# Nanobody design against a bacterial FHA domain

The target is a bacterial protein containing a forkhead-associated (FHA) domain, and the sequence used here may be only part of the full protein.

Target sequence: MPENSAFLKGLTPEAKSALGGDMVEIKRFPFRVGRESRMFAPPSPVPDSRRRSDSTPNNDLYLIELGPLLNVSRVHFLIDRQVSGYLLVDRGSACGTLVEGEHVGERKKGGSRPLHHSDVIIVGTSESRYVFKFLILDKP

The binder is a nanobody, a single antibody domain with three variable loops, CDR1 to CDR3.

Starting design: QVQLVETGGGLVQPGGSLRLSCTASGFTLRDYSNTWYRQAPGKQRELVAVITSYDGYTNYTDSVRGRFTISRDNTKNMVYLQMNSLKPEDTAVYYCNVGGDDSWGQGTQVTVSS

The site centers on the target's strand and turn from Leu78 to Val89. Around it lie the target's Phe29, Pro30 and Arg32, a loop carrying Arg91, and the segment from Lys109 to Pro114. Initially, the binder's CDR1 and CDR3 meet the central stretch, while CDR2 and the framework extend toward the flanks. Numbering is sequential along each chain and follows no antibody scheme.

All structures and binding effects here are computed, and none has been tested experimentally. Each variant is compared with the baseline, the best design up to that point, and every replacement is in the binder.

## Y32F and Y57A

Combining Y32F in CDR1 with Y57A in CDR2 makes predicted binding much weaker. In the baseline, Tyr32 lies against the target's Arg81, Gln82 and Val83, while Tyr57 covers target Val89 and Arg91 and hydrogen-bonds to the Arg91 backbone. The variant loses a hydroxyl at one position and a whole ring at the other. It yields no reliable complex, and neither replacement can be blamed individually.

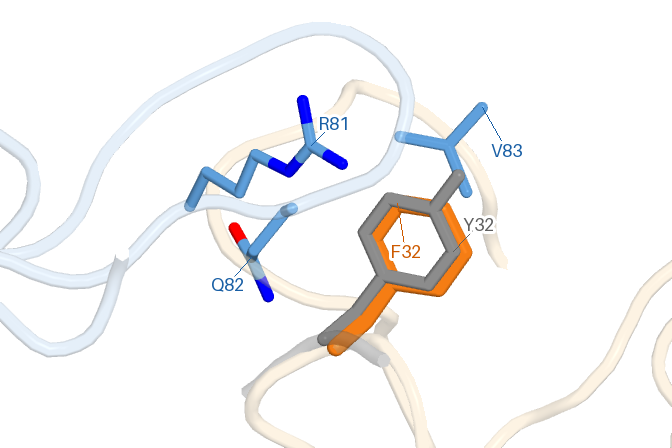
Y32F laid onto the baseline pose near target Arg81, Gln82 and Val83, with the old side chain gray, the new one orange and target residues blue. Only one of the repeated predictions is pictured each time, with dashes for its possible hydrogen bonds; the text goes by what most predictions agree on, which may be fewer bonds.

## S33N

S33N in CDR1 is expected to hurt badly. Ser33 touches and hydrogen-bonds to the target's Asp80, and its backbone pairs with that of target Arg81. Asparagine can also form hydrogen bonds, but the model cannot place this variant with confidence. The larger side chain may not fit where the backbones come so close.

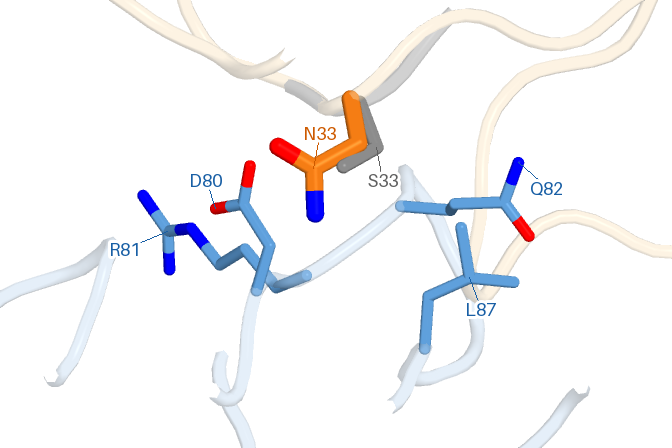
S33N laid onto the baseline pose beside target Asp80, Arg81, Gln82 and Leu87.

## D102N

With D102N in CDR3, predicted binding is improved, and this variant becomes the baseline. Neither aspartate nor asparagine touches the target consistently, so contacts do not explain the gain. Removing a negative charge next to the binder's Asp101 might help the loop settle.

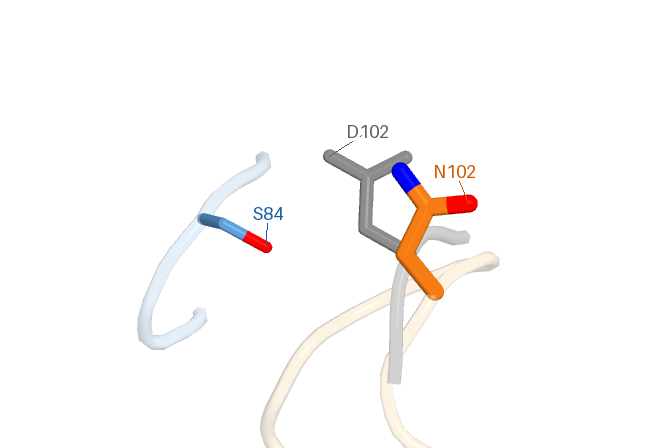
D102N shown with target Ser84.

## S33A

S33A makes predicted binding stronger and joins D102N in the baseline. Alanine gives up serine's hydrogen bond to the target's Asp80 but still rests against that residue. Its backbone stays paired with target Arg81 and adds a hydrogen bond to Gln82, while the binder's Asn59 gains contact with target Gly111. A close fit apparently matters more here than a polar side chain.

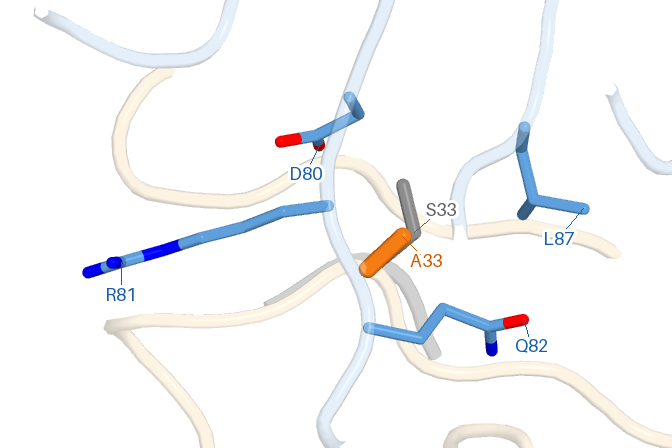
S33A among target Asp80, Arg81, Gln82 and Leu87.

## V98F and G99D

Together, V98F and G99D in CDR3 leave predicted binding about the same. Phe98 retains the backbone pairing with the target's Val83 but loses valine's packing against it. Asp99 now touches Val83 and hydrogen-bonds to target Ser84, which glycine only grazed. Neighboring CDR3 contacts also shift, without net benefit, and the pair is set aside.

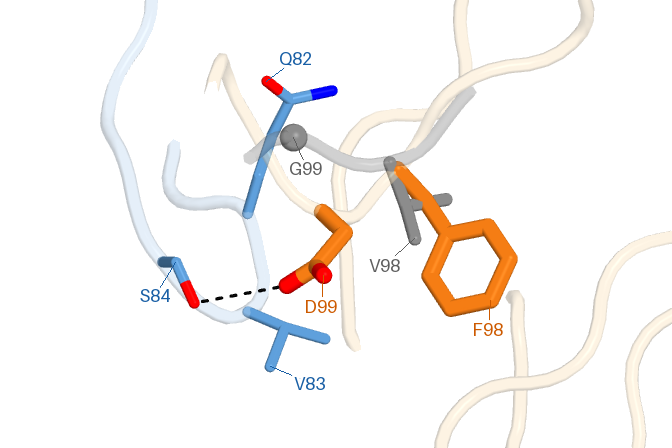
V98F and G99D beside target Gln82, Val83 and Ser84.

## V98L

Predicted binding is essentially unchanged by V98L. Like valine, leucine packs against the target's Val83 and pairs with its backbone, although the binder's Asn59 stops packing against target Gly111. Extra hydrophobic bulk seems to offer little here, and the baseline keeps valine.

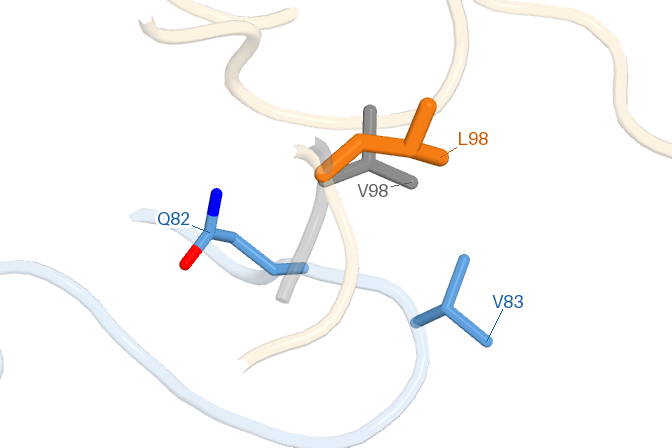
V98L next to target Gln82 and Val83.

## S53R

S53R in CDR2 leaves the design less likely to bind, by the model. Ser53 hydrogen-bonds to the target's Asp80 through both backbone and side chain. Arginine keeps the backbone bond and touches Asp80, but forms no salt bridge with it, instead reaching target Phe29. The binder's Asp31 also loses its bond to target Arg81. The new contacts apparently cannot replace serine's short, direct interaction.

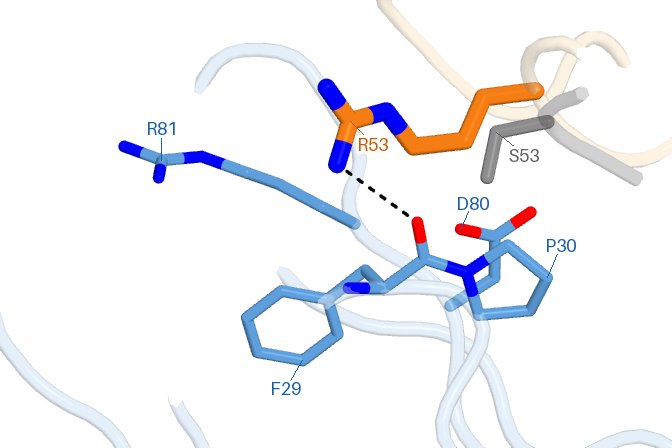
S53R with target Phe29, Pro30, Asp80 and Arg81.

## T35Y

Predicted binding is sharply reduced by T35Y in CDR1. Thr35 only brushes the target's Gln82 and Leu87, which might suggest room to fill. With tyrosine, however, no dependable pose emerges. The space is probably too small for an aromatic ring.

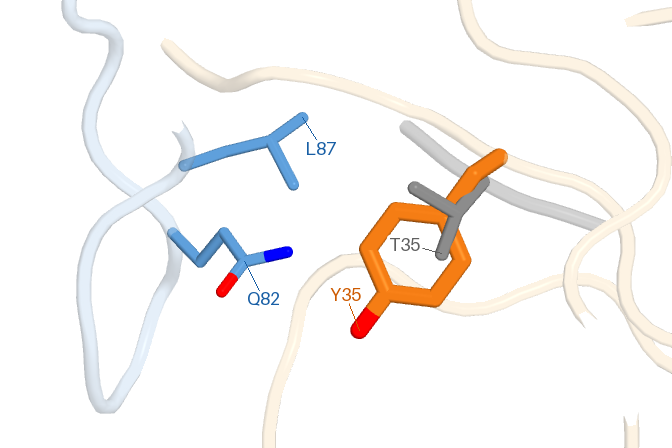
T35Y near target Gln82 and Leu87.

## Y32A and V98T

Pairing Y32A with V98T has little effect on predicted binding, and neither is adopted. Ala32 touches only the target's Gln82, giving up tyrosine's contacts with Arg81 and Val83. Thr98 no longer packs on target Val83 but preserves the backbone pairing. In this combination, the aromatic ring appears dispensable.

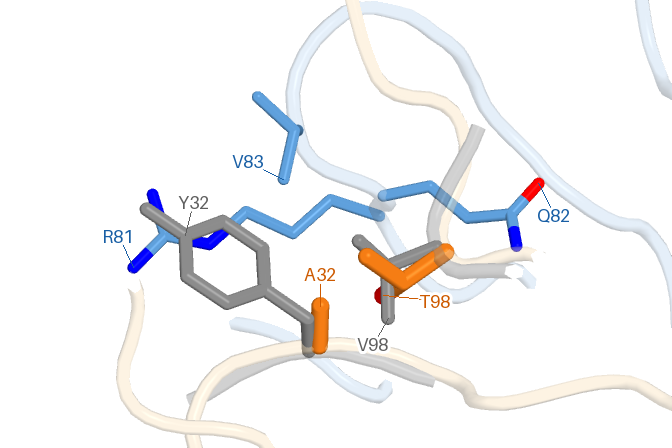
Y32A and V98T beside target Arg81, Gln82 and Val83.

## A33N

A33N makes predicted binding far weaker. Alanine's contacts with the target's Asp80, Arg81 and Gln82 give way to a complex the model cannot resolve confidently. Asparagine fares poorly on this baseline as on the original one, reinforcing the inference that space is limited.

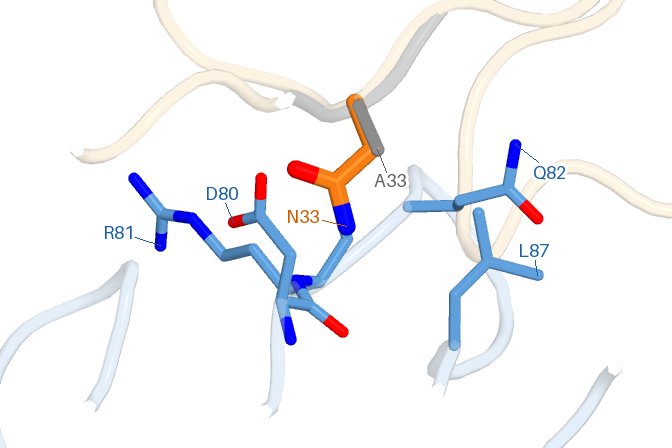
A33N laid onto the baseline pose among target Asp80, Arg81, Gln82 and Leu87.

## A33V

A33V is expected to hurt greatly. Valine retains contact with the target's Asp80 and Arg81 and also packs against Gln82 and Leu87. Yet alanine's backbone bond to Gln82 disappears, and the binder's Asn59 loses hold of target Gly111. A branched side chain may wedge the surfaces apart even as it touches more residues.

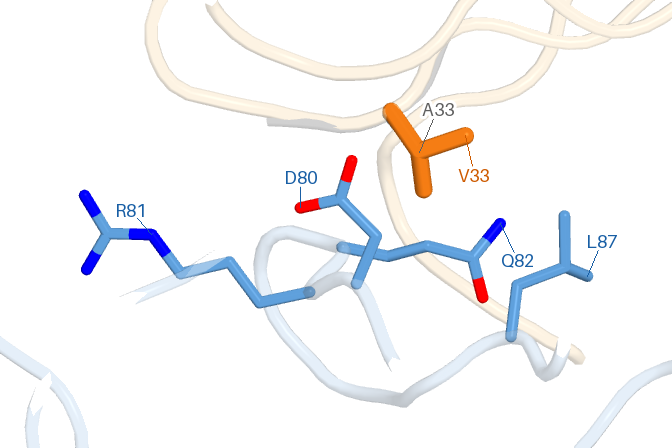
A33V with target Asp80, Arg81, Gln82 and Leu87.

## Y32R and V98T

Predicted binding is weaker when Y32R accompanies V98T. The new arginine touches only the target's Gln82, and Thr98 loses steady contact altogether, including the backbone pairing with target Val83. Because V98T was tolerated alongside alanine, arginine is the likelier cause. Its positive charge may be unwelcome near the target's Arg81.

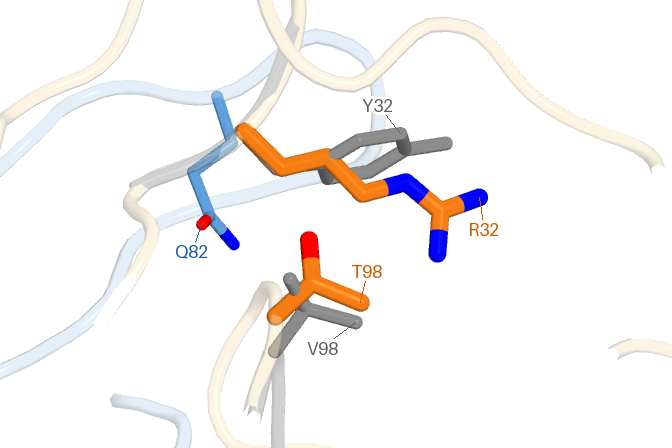
Y32R and V98T near target Gln82, with the old binder laid onto the new pose.

## T52L

T52L in CDR2 reduces predicted binding. Leucine maintains threonine's contact with the target's Leu78 and adds one with Asp80. Meanwhile, the binder's Tyr57 stops packing on target Val89 and Arg91, and its Asn59 changes partners. The added bulk may disturb CDR2 and bring a greasy group too near a charged one.

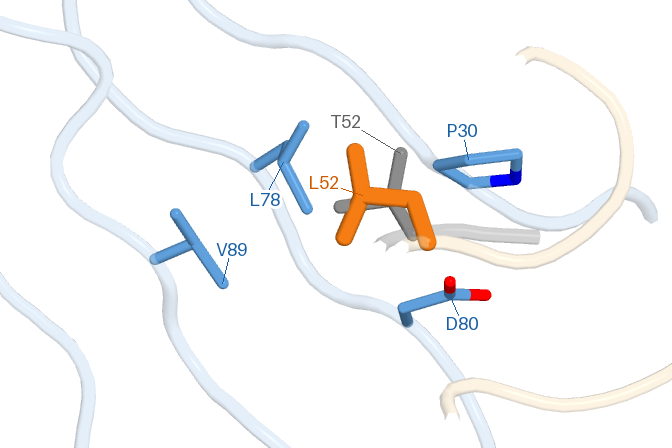
T52L among target Pro30, Leu78, Asp80 and Val89.

## D31S

D31S in CDR1 leaves predicted binding much as it was and is not retained. Both residues hydrogen-bond to the target's Arg81 through their backbone. Aspartate forms no salt bridge there, which may be why its charge is expendable.

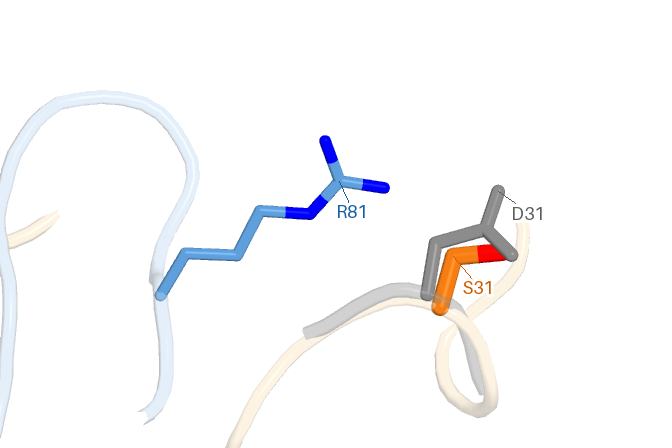
D31S next to target Arg81.

## Y57S

With Y57S, the design is about as likely to bind, by the model, so tyrosine stays. Serine loses the ring's contacts with the target's Val89 and Arg91. The binder's Asn59, however, now meets Val89 and the backbone of target Asp90, possibly compensating. Since Tyr57 can be spared here, losing its ring is not an obvious explanation for the earlier Y32F and Y57A result.

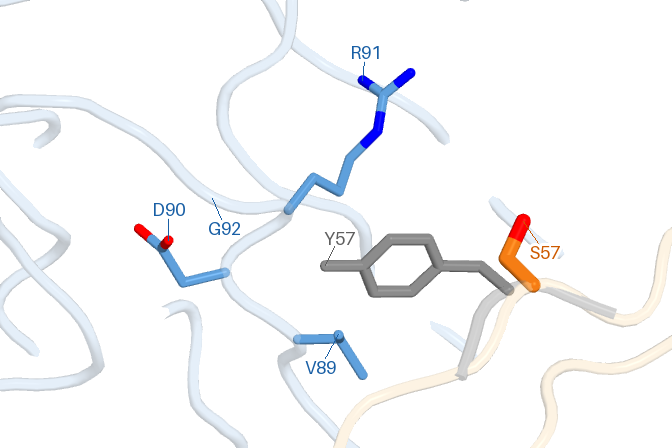
Y57S beside target Val89, Asp90, Arg91 and Gly92.

## N97D

N97D in CDR3 is expected to hurt. Both residues only skim the target's Gln82, so local contacts explain little. Elsewhere, the binder's Leu47, Asn59 and Gly100 lose contacts with target Ser112, Gly111 and Ser84, respectively. A negative charge at this position may unsettle the wider interface.

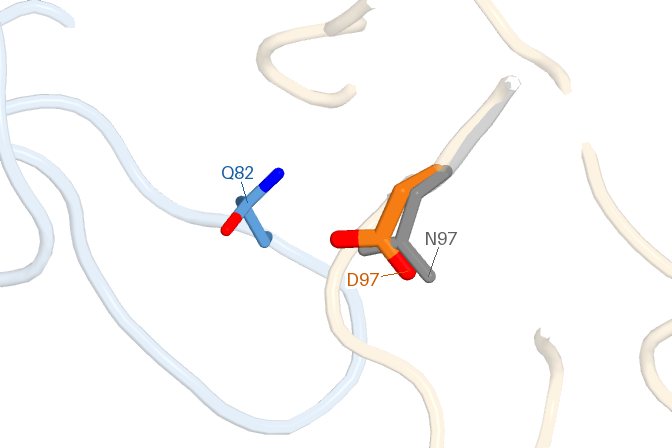
N97D near target Gln82.

## G100D

Predicted binding holds steady with G100D in CDR3, and the baseline keeps glycine. Gly100 bonds through its backbone to the target's Ser84. Aspartate pairs with the Ser84 backbone and hydrogen-bonds to target His116, while the binder's Asp101 gains a bond to Ser84. These peripheral bonds may be worth little because water competes for the same groups.

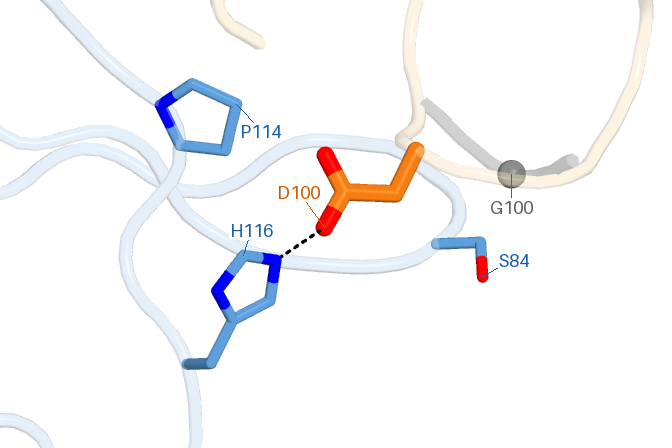
G100D with target Ser84, Pro114 and His116.

## D31Q and V98Q

Combining D31Q with V98Q makes predicted binding stronger, and both enter the baseline. Gln31 preserves the backbone bond to the target's Arg81. Gln98 still packs against target Val83, extends the backbone pairing to Ser84, and uses its side chain to bond with the Val83 backbone. The binder's Thr35 and Asn97 gain bonds to target Gln82, and Asn59 to target Ser112, though Gly100 loses its bond to Ser84.

Glutamine's nonpolar stem and polar tip plausibly suit position 98, but neither replacement is tested alone, so the credit cannot be divided.

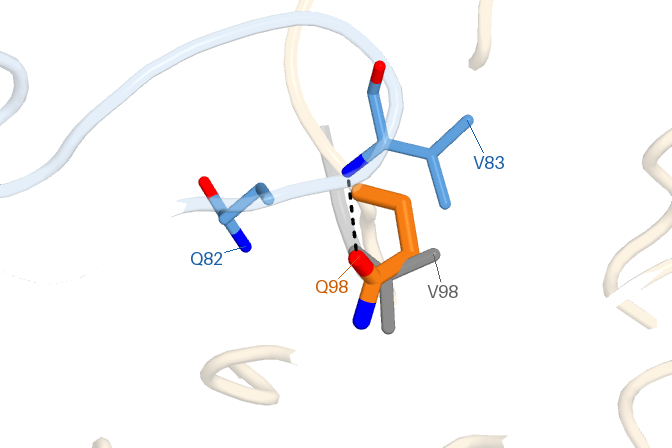
V98Q beside target Gln82 and Val83.

## The final design

The best design overall carries D31Q, S33A, V98Q and D102N. Its predicted binding is much stronger than that of the starting design, and its interface is modeled with confidence.

Final sequence: QVQLVETGGGLVQPGGSLRLSCTASGFTLRQYANTWYRQAPGKQRELVAVITSYDGYTNYTDSVRGRFTISRDNTKNMVYLQMNSLKPEDTAVYYCNQGGDNSWGQGTQVTVSS

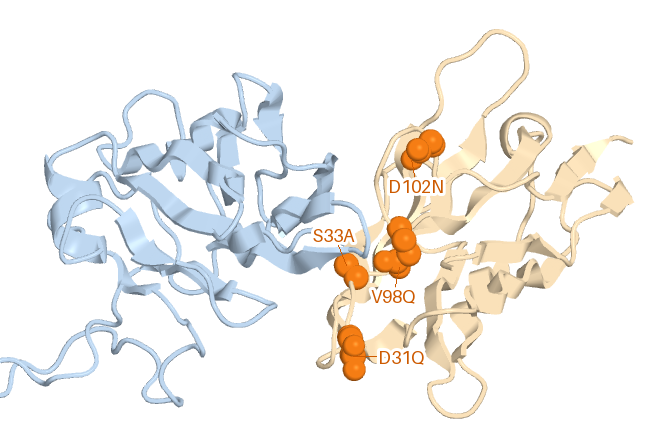
The final complex, with the target pale blue, the binder pale orange and the side chains that differ from the start shown as orange spheres.

## What this target wants from a binder

The predictions favor a close fit along the target's Asp80 to Ser84, with binder positions 33 and 98 pairing backbone to backbone. Position 33 needs a very small side chain, with alanine preferred to serine. Position 98 tolerates several kinds, and glutamine, alongside Gln31, gives the best result.

Nearby, the model favors compact polar binder residues: Thr35 at target Gln82, Thr52 at Leu78 and Ser53 at Asp80. Neutral asparagine is preferred to aspartate at binder positions 97 and 102. The tyrosines at 32 and 57 add packing, though each proves replaceable in some setting. Salt bridges from binder Asp55 to target Arg32 and binder Asp62 to target Lys109 flank the interface, but their importance is untested.

The predictions argue against extra bulk at binder positions 33, 35, 52 and 53, and probably against arginine at 32. Added contacts are a poor guide by themselves, since several variants gain them while predicted binding stays level or falls.